# Substitutions in an antibody modelled against a MarR family regulator

The target is a MarR family transcriptional regulator from Alistipes, possibly a single domain of it: MILKPLHIRFLAAMQNIVEDKKARRVVPSAALSMELVHFLKLSRAEVERIGAELATAGEISTGDTINQKYYKPSNE

The starting binder is an antibody Fv with a heavy and a light chain: VH: EVKLEESGGGLVQPGGSMKLSCVASGITFRRYIWSWVRQSPEKGLEWVAEIQGSSKVIATHYAASVKGRFTISRDDSKSSVYLQMNNLRPEDTGIYYCTTIVDPMREKSYWGQGTSLTVSS VL: DIVLTQSPASLAVSLGQRATISCRASESVKRDDFNFLNWFQQRPGQPPKLLIYAASNLASGVPARFSGSGSGTDFSLNIHPMEEDDTAMYFCQQEHNGKYTFGGGTKLEIK

This is the structural model for those sequences.
Amino acid sequence: MILKPLHIRFLAAMQNIVEDKKARRVVPSAALSMELVHFLKLSRAEVERIGAELATAGEISTGDTINQKYYKPSNE
Amino acid sequence: EVKLEESGGGLVQPGGSMKLSCVASGITFRRYIWSWVRQSPEKGLEWVAEIQGSSKVIATHYAASVKGRFTISRDDSKSSVYLQMNNLRPEDTGIYYCTTIVDPMREKSYWGQGTSLTVSS
Amino acid sequence: DIVLTQSPASLAVSLGQRATISCRASESVKRDDFNFLNWFQQRPGQPPKLLIYAASNLASGVPARFSGSGSGTDFSLNIHPMEEDDTAMYFCQQEHNGKYTFGGGTKLEIK
Repeated sequence: MILKPLHIRFLAAMQNIVEDKKARRVVPSAALSMELVHFLKLSRAEVERIGAELATAGEISTGDTINQKYYKPSNE
Repeated sequence: EVKLEESGGGLVQPGGSMKLSCVASGITFRRYIWSWVRQSPEKGLEWVAEIQGSSKVIATHYAASVKGRFTISRDDSKSSVYLQMNNLRPEDTGIYYCTTIVDPMREKSYWGQGTSLTVSS
Repeated sequence: DIVLTQSPASLAVSLGQRATISCRASESVKRDDFNFLNWFQQRPGQPPKLLIYAASNLASGVPARFSGSGSGTDFSLNIHPMEEDDTAMYFCQQEHNGKYTFGGGTKLEIK
């Protein structure tokens, strides 16, 4: 897919969060919707919309927790 | 102890170029969003540029006043962030700070002491 | 870009009294239940220091005599009791779509 500026910001924020969790040995090392809300200063609905677009395009993996979605690099 | 040290400022004529550097120590450099913020008596605090992400994905943003003239970059192996400034104008004069502004994950903000840039004929 | 307008530009407050600084945003900085508006202190000759993040949360190491309030477009920083070390410039700050703006600043002095 052709990545728009907001897709690139999402991916960069996700990578920052994932790298931080890996360095602290937090498992699973995935970015949560609310963490991305605070990084991007967007509503949860907007964060989850962008995440879904990227996941559908195969750029990331996404899934659910009890309370929110998570996002991580593909094949992790 | 966290330390941010800017360098590269000085006196330059309008139309000239300058490169600022910032070296971070005591911090895990790649975890942060890095920004340059400048300060002058006329304009106060003015955000200039940010760089976010890691070696795989990098996002950059610029203030409208500097877009096309300034380039922010990073070197994670040197824990350094840079600002290449071209076609400098008198209104670019000020103290330039290297900063994280606000870390949304850690409730902290780190700033250097600043480096002075004067653009004057 | 979101414009932040601070008032007053200058304020003198007696030791031990309350100082109140206002910041108005040209557009709402509220996203869901969060207000993405921060406050910084800058003492003479020093870089800015974070005081308050997300409108009302104290940054690490900041004394409880600092507090922030407000929502949407209207925000306040309160200092009570005023101490000599609080003589400084104070700036509000926001970020939207990866772009940051600061208020024009408020100079706070002991009366």

The site is largely helical. Heavy CDR-H1 and CDR-H2 face the target stretch from Ile8 to Asp20, the light CDR-L1 loop lies along target Met34 to Arg44, and light Glu95 sits between target Arg9 and Lys41. Each antibody chain is numbered sequentially.

The structures here are computer models, and every effect on binding is predicted from them, not measured. Each trial modifies the working design, the best found so far.

## Loops around the edge of the site

Trial 1 changes heavy Val57 to Arg and light Gly98 to Phe. The valine rests against target Leu11 and Ala12, while the glycine only grazes target Arg9. The variant ranks worse than the starting design and is dropped. Its placement on the target is too uncertain to assign contacts. A long, charged arginine may suit that nonpolar patch poorly, or phenylalanine may crowd CDR-L3.

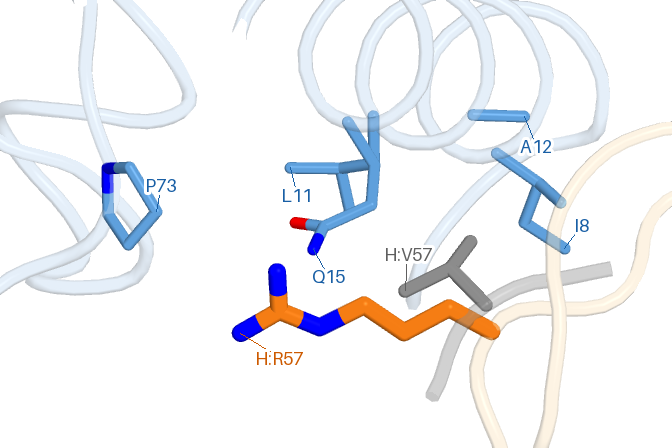
Heavy Val57 to Arg, laid onto the earlier pose near target Ile8, Leu11, Ala12 and Gln15, with the old side chain gray, the new one orange and target residues blue. Throughout, dashed lines are the polar contacts of just the one model drawn; a bond that most other predictions lack is treated as absent in the text.

Trial 2 combines heavy Arg106 to Lys with light Asp32 to Ser. The arginine has no stable target contact; the aspartate lies against target Ser43 and hydrogen-bonds to the backbone of target Arg44. This pair scores far below the working design, again without a reliable pose. Serine may be too short to replace the aspartate's bond, though the lysine could also be responsible.

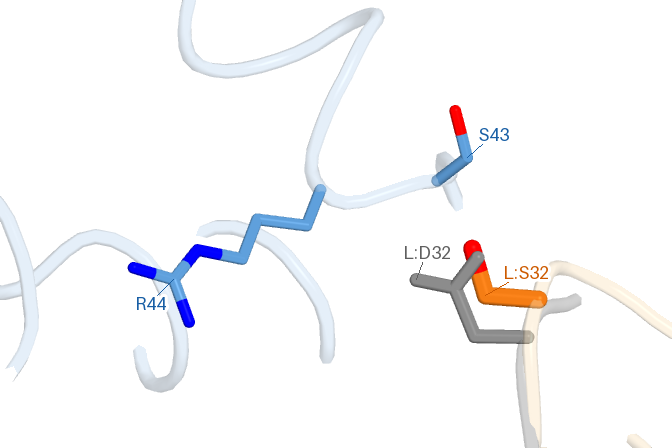
Light Asp32 to Ser beside target Ser43 and Arg44.

Trial 3 revisits the same unengaged CDR-H3 residue, changing heavy Arg106 to His alone. The variant ranks better and becomes the working design. Histidine only brushes target Asp20, so new contact explains little. Removing a positive charge near target Arg24 may help.

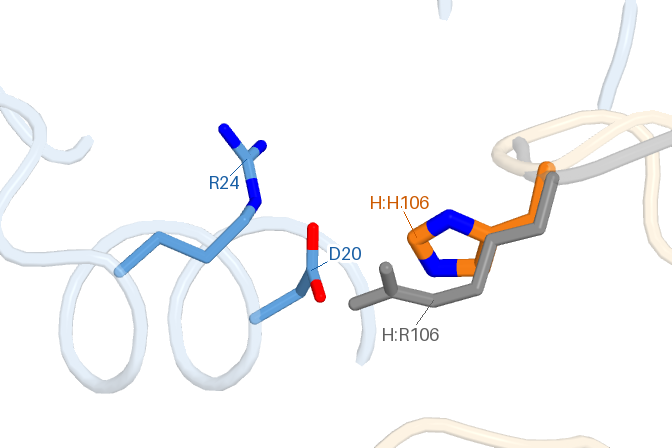
Heavy Arg106 to His with target Asp20 and Arg24.

## The two flanks of the site

Trial 4 changes heavy Val57 to Ile, over target Leu11 and Ala12, and light Glu95 to Pro. The glutamate forms salt bridges with target Arg9 and Lys41. Together the substitutions are predicted to be deleterious. Isoleucine keeps the valine's contacts, but proline merely leans on target Lys41, and light CDR-L1 loses packing on target His38 and Leu42. Leaving the basic residues without this acidic partner is the likelier cost.

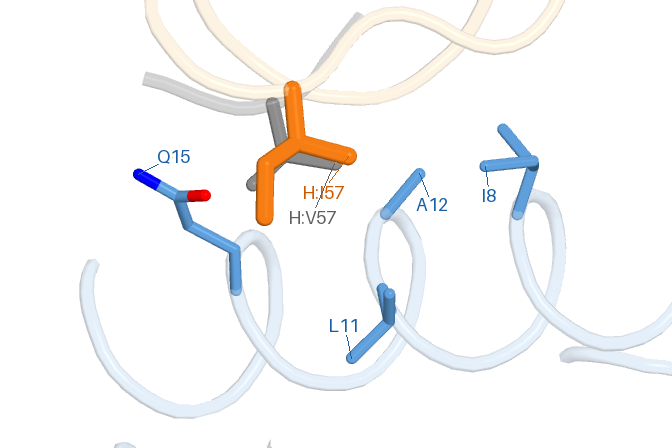
Heavy Val57 to Ile among target Ile8, Leu11, Ala12 and Gln15.

Trial 5 pairs heavy Ser54 to Met with light Phe34 to Trp. The serine just reaches target Gln15 and Glu19, and the phenylalanine sits on target Met34 and His38. The result ranks worse. Methionine now packs against both of its neighbours and tryptophan keeps the old ring's partners, but heavy Gln52 leaves target Ala13 and heavy Pro104 leaves target His38. The added bulk may disturb the surrounding fit.

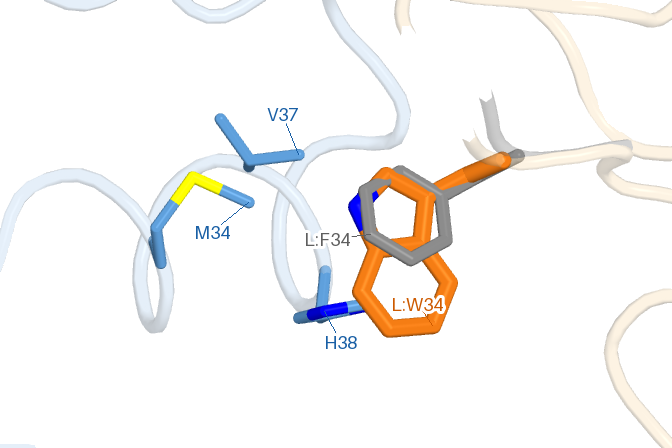
Light Phe34 to Trp against target Met34, Val37 and His38.

## Heavy CDR-H1 and CDR-H2 along the target helix

In trial 6, heavy Arg30 goes to Leu and heavy Gly53 to Ser. Both original residues make backbone hydrogen bonds with target Asn16. The variant scores below the working design. Both bonds disappear, with leucine barely reaching the asparagine and serine holding no steady contact. The loops probably shift without gaining anything in return.

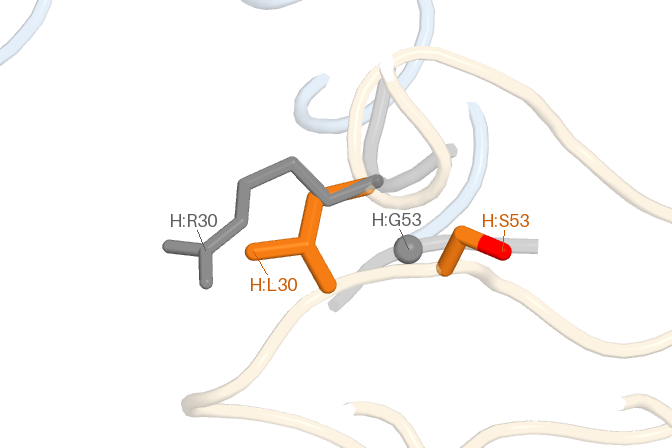
Heavy Arg30 to Leu and heavy Gly53 to Ser, with the old binder laid onto the new pose and no target residue close enough to draw.

Trial 7 changes heavy Arg31 to Ser and heavy Gln52 to Ile. The arginine forms a salt bridge with target Asp20 but also lies near the like charge of target Arg24. The glutamine contacts target Ala12, Ala13 and Phe39. The pair is predicted to be beneficial, and both are kept. Serine hydrogen-bonds to target Asp20, isoleucine packs on target Arg9, Ala12 and Phe39, and light Phe34 now reaches target Val37. Reduced repulsion and a better nonpolar match are both plausible causes.

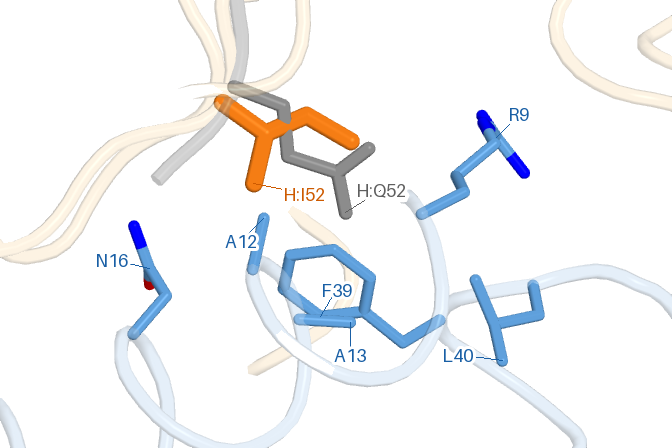
Heavy Gln52 to Ile near target Arg9, Ala12, Ala13, Asn16 and Phe39.

Trial 8 tests heavy Val57 to Ile alone, where valine still covers target Leu11 and Ala12. It is predicted to be neutral, so valine stays. Isoleucine touches the same residues, and its extra carbon apparently adds little. This also points toward light Pro95 as the problem in trial 4.

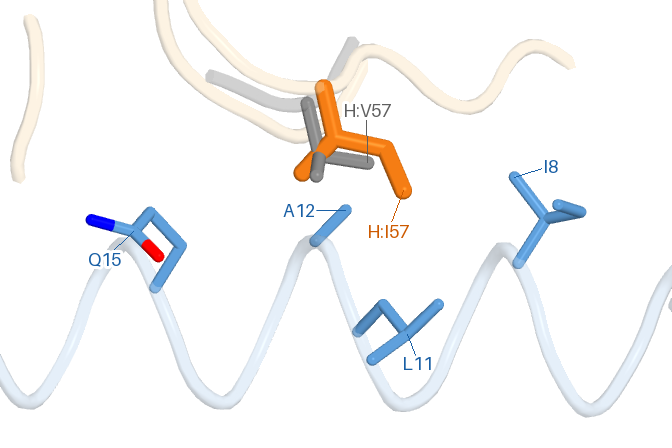
Heavy Val57 to Ile beside target Ile8, Leu11, Ala12 and Gln15.

## Around target Arg9 and His38

Trial 9 changes heavy Ala59 to Asp and light Gly98 to Gln. The alanine contacts target Ile8, and the glycine skims target Arg9. The variant ranks worse. Aspartate gains a salt bridge with target Arg9, while glutamine packs on that arginine and hydrogen-bonds to the backbone of target Leu40. However, light Glu95 loses its own bridge to the arginine, and heavy His61 loses contact with it. The new residues seem to displace existing partners.

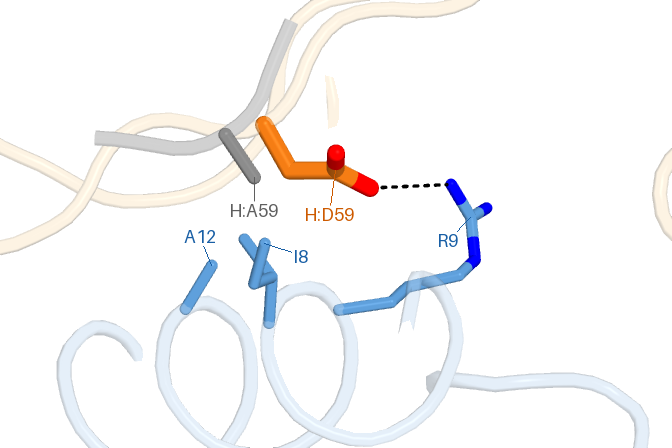
Heavy Ala59 to Asp near target Ile8, Arg9 and Ala12.

Trial 10 isolates light Phe34 to Trp, with the phenylalanine now spanning target Met34, Val37 and His38. Tryptophan scores below the working design. It retains only target His38. Neither here nor in trial 5 does the larger ring find a new partner, suggesting that phenylalanine is the better size.

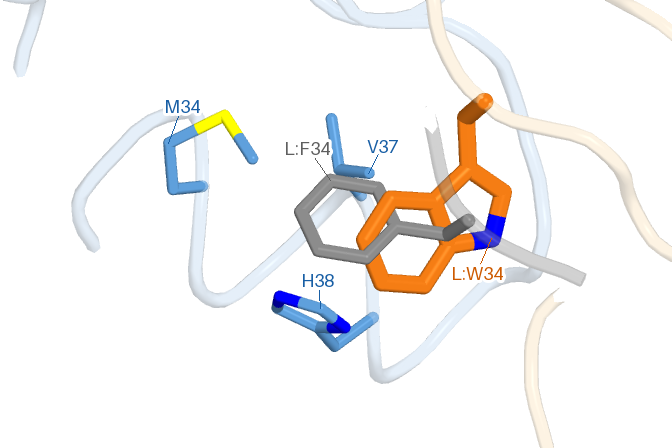
Light Phe34 to Trp with target Met34, Val37 and His38.

## The heavy loops near target Gln15 and Asn16

Trial 11 changes heavy Ser54 to Gly, removing a side chain in light contact with target Gln15 and Glu19. The ranking is essentially unchanged, and serine stays. Glycine makes only glancing contacts, while heavy Lys56 and Val57 gain backbone hydrogen bonds with target Gln15. Greater loop flexibility may offset those gains.

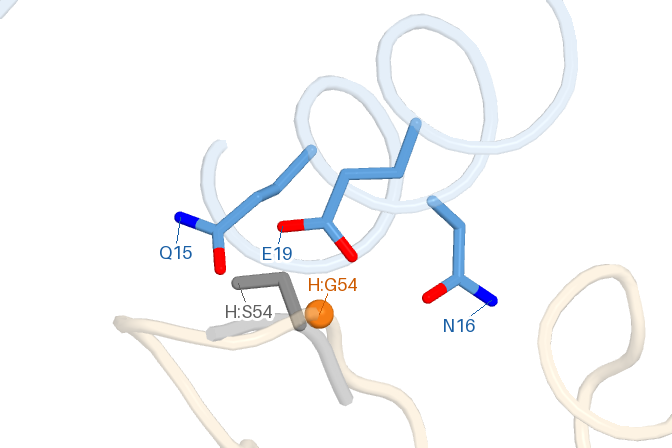
Heavy Ser54 to Gly near target Gln15, Asn16 and Glu19.

Trial 12 combines heavy Phe29 to Ser with heavy Val57 to Ile. The phenylalanine has no persistent target contact, and the valine lies on target Leu11 and Ala12. The combination ranks better and is carried forward. Serine also stays clear of the target, while isoleucine extends to target Gln15. Elsewhere, heavy Met105 meets target His38, heavy Glu107 replaces light Glu95 in bridging target Lys41, and heavy Ser31 releases target Asp20. Since isoleucine alone was neutral, the gain probably needs the serine, perhaps through a reshaped CDR-H1.

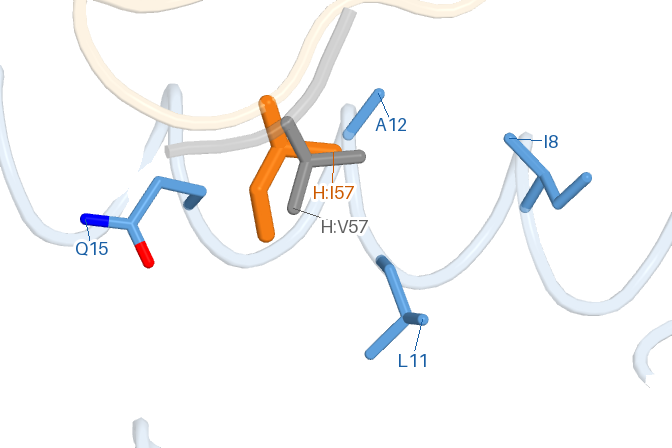
Heavy Val57 to Ile alongside target Ile8, Leu11, Ala12 and Gln15.

Trial 13 changes heavy Tyr32 to Gly and heavy Gly53 to Gln. The tyrosine grazes target Asn16, with which the glycine makes a backbone hydrogen bond. The variant scores above the working design and replaces it. Both new residues touch the target only lightly, but the pose shifts. Heavy Thr28 now hydrogen-bonds to target Asp20 and packs on target Ala23, and heavy Ser29 meets target Asn16. Heavy Ile52 and Ile57 give up some earlier packing. The benefit seems to come from reseating CDR-H1, and cannot be assigned to either substitution.

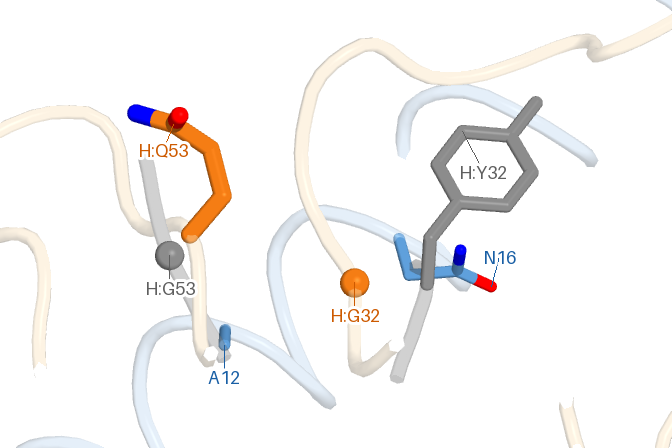
Heavy Tyr32 to Gly and heavy Gly53 to Gln near target Ala12 and Asn16, with the old binder laid onto the new pose.

## Light CDR-L1 and the heavy loops across from it

Trial 14 changes heavy Ser29 to Ile and light Phe36 to Pro. The serine contacts target Asn16 and hydrogen-bonds to target Glu19; the phenylalanine covers target Val37, His38 and Lys41. The pair is predicted to be strongly deleterious. Isoleucine loses hold of the target, proline keeps only target Lys41, and the pose moves, pulling heavy Thr28 off target Asp20 and Ala23. Both flanks probably suffer, one losing hydrogen bonds and the other an aromatic surface.

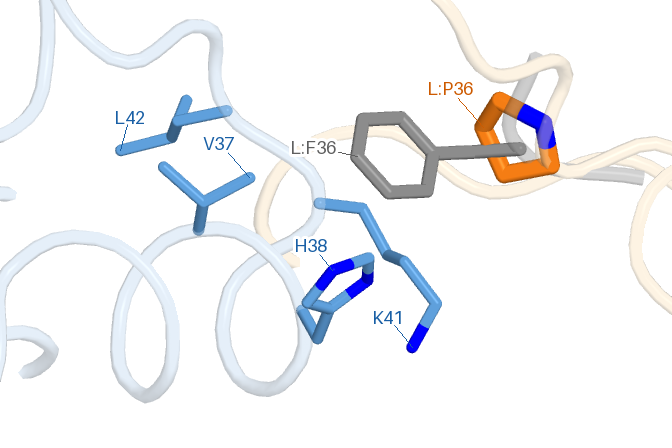
Light Phe36 to Pro beside target Val37, His38, Lys41 and Leu42.

Trial 15 changes heavy Glu50 to Trp and light Arg31 to Met. The glutamate forms a salt bridge with target Arg9, and the arginine rests on target Leu42. This variant ranks far worse. Tryptophan packs on target Arg9 but cannot balance its charge, and methionine only skims target Lys41 to Ser43. The pose shifts, with heavy Ser29 and Ser31 taking over from heavy Thr28 at target Asp20. The lost salt bridge is a likely contributor, though not isolated.

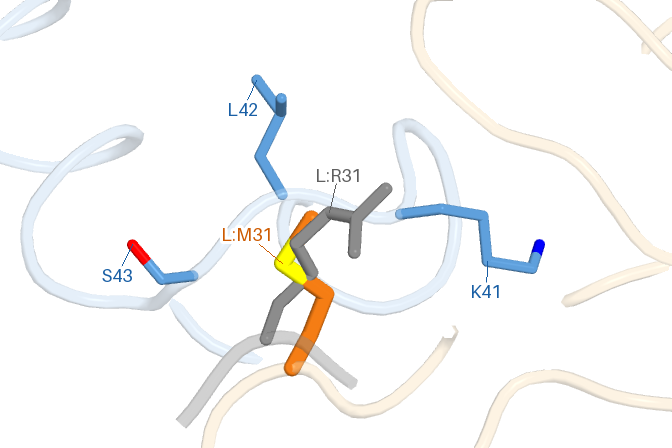
Light Arg31 to Met near target Lys41, Leu42 and Ser43.

## The interface as a whole

The best design comes from trial 13. It ranks far better than the start, with a confidently predicted interface. All its substitutions are in the heavy chain: Phe29 to Ser, Arg31 to Ser, Tyr32 to Gly, Gln52 to Ile, Gly53 to Gln, Val57 to Ile and Arg106 to His.

Its sequence is: VH: EVKLEESGGGLVQPGGSMKLSCVASGITSRSGIWSWVRQSPEKGLEWVAEIIQSSKIIATHYAASVKGRFTISRDDSKSSVYLQMNNLRPEDTGIYYCTTIVDPMHEKSYWGQGTSLTVSS VL: DIVLTQSPASLAVSLGQRATISCRASESVKRDDFNFLNWFQQRPGQPPKLLIYAASNLASGVPARFSGSGSGTDFSLNIHPMEEDDTAMYFCQQEHNGKYTFGGGTKLEIK

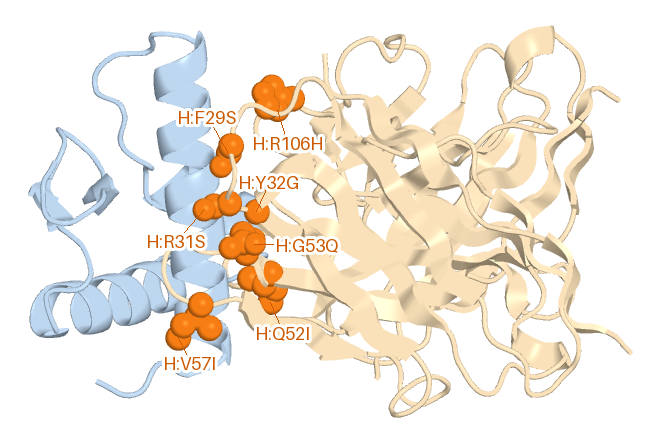
The final complex, with the target pale blue, the binder pale orange and side chains that differ from the start as orange spheres.

The predictions favor acidic partners for target Arg9 and Lys41, supplied by heavy Glu50 and light Glu95. Along target Gln15 to Asp20, they favor small hydrogen-bonding side chains at heavy Thr28, Ser29 and Ser31, with heavy His106 also bonding to target Asp20.

Nonpolar contacts carry much of the rest. Heavy Ile52 and Ile57 cover target Ile8, heavy Ile33 and Pro104 meet target Phe39, and light Phe34 and Phe36 lie over target Val37 and His38.

The models argue against tryptophan at light 34. Less certainly, since the evidence comes from paired substitutions, they disfavor arginine at heavy 31 or 57, crowding target Arg9 or removing its acidic partners, and giving up light Asp32 or Phe36.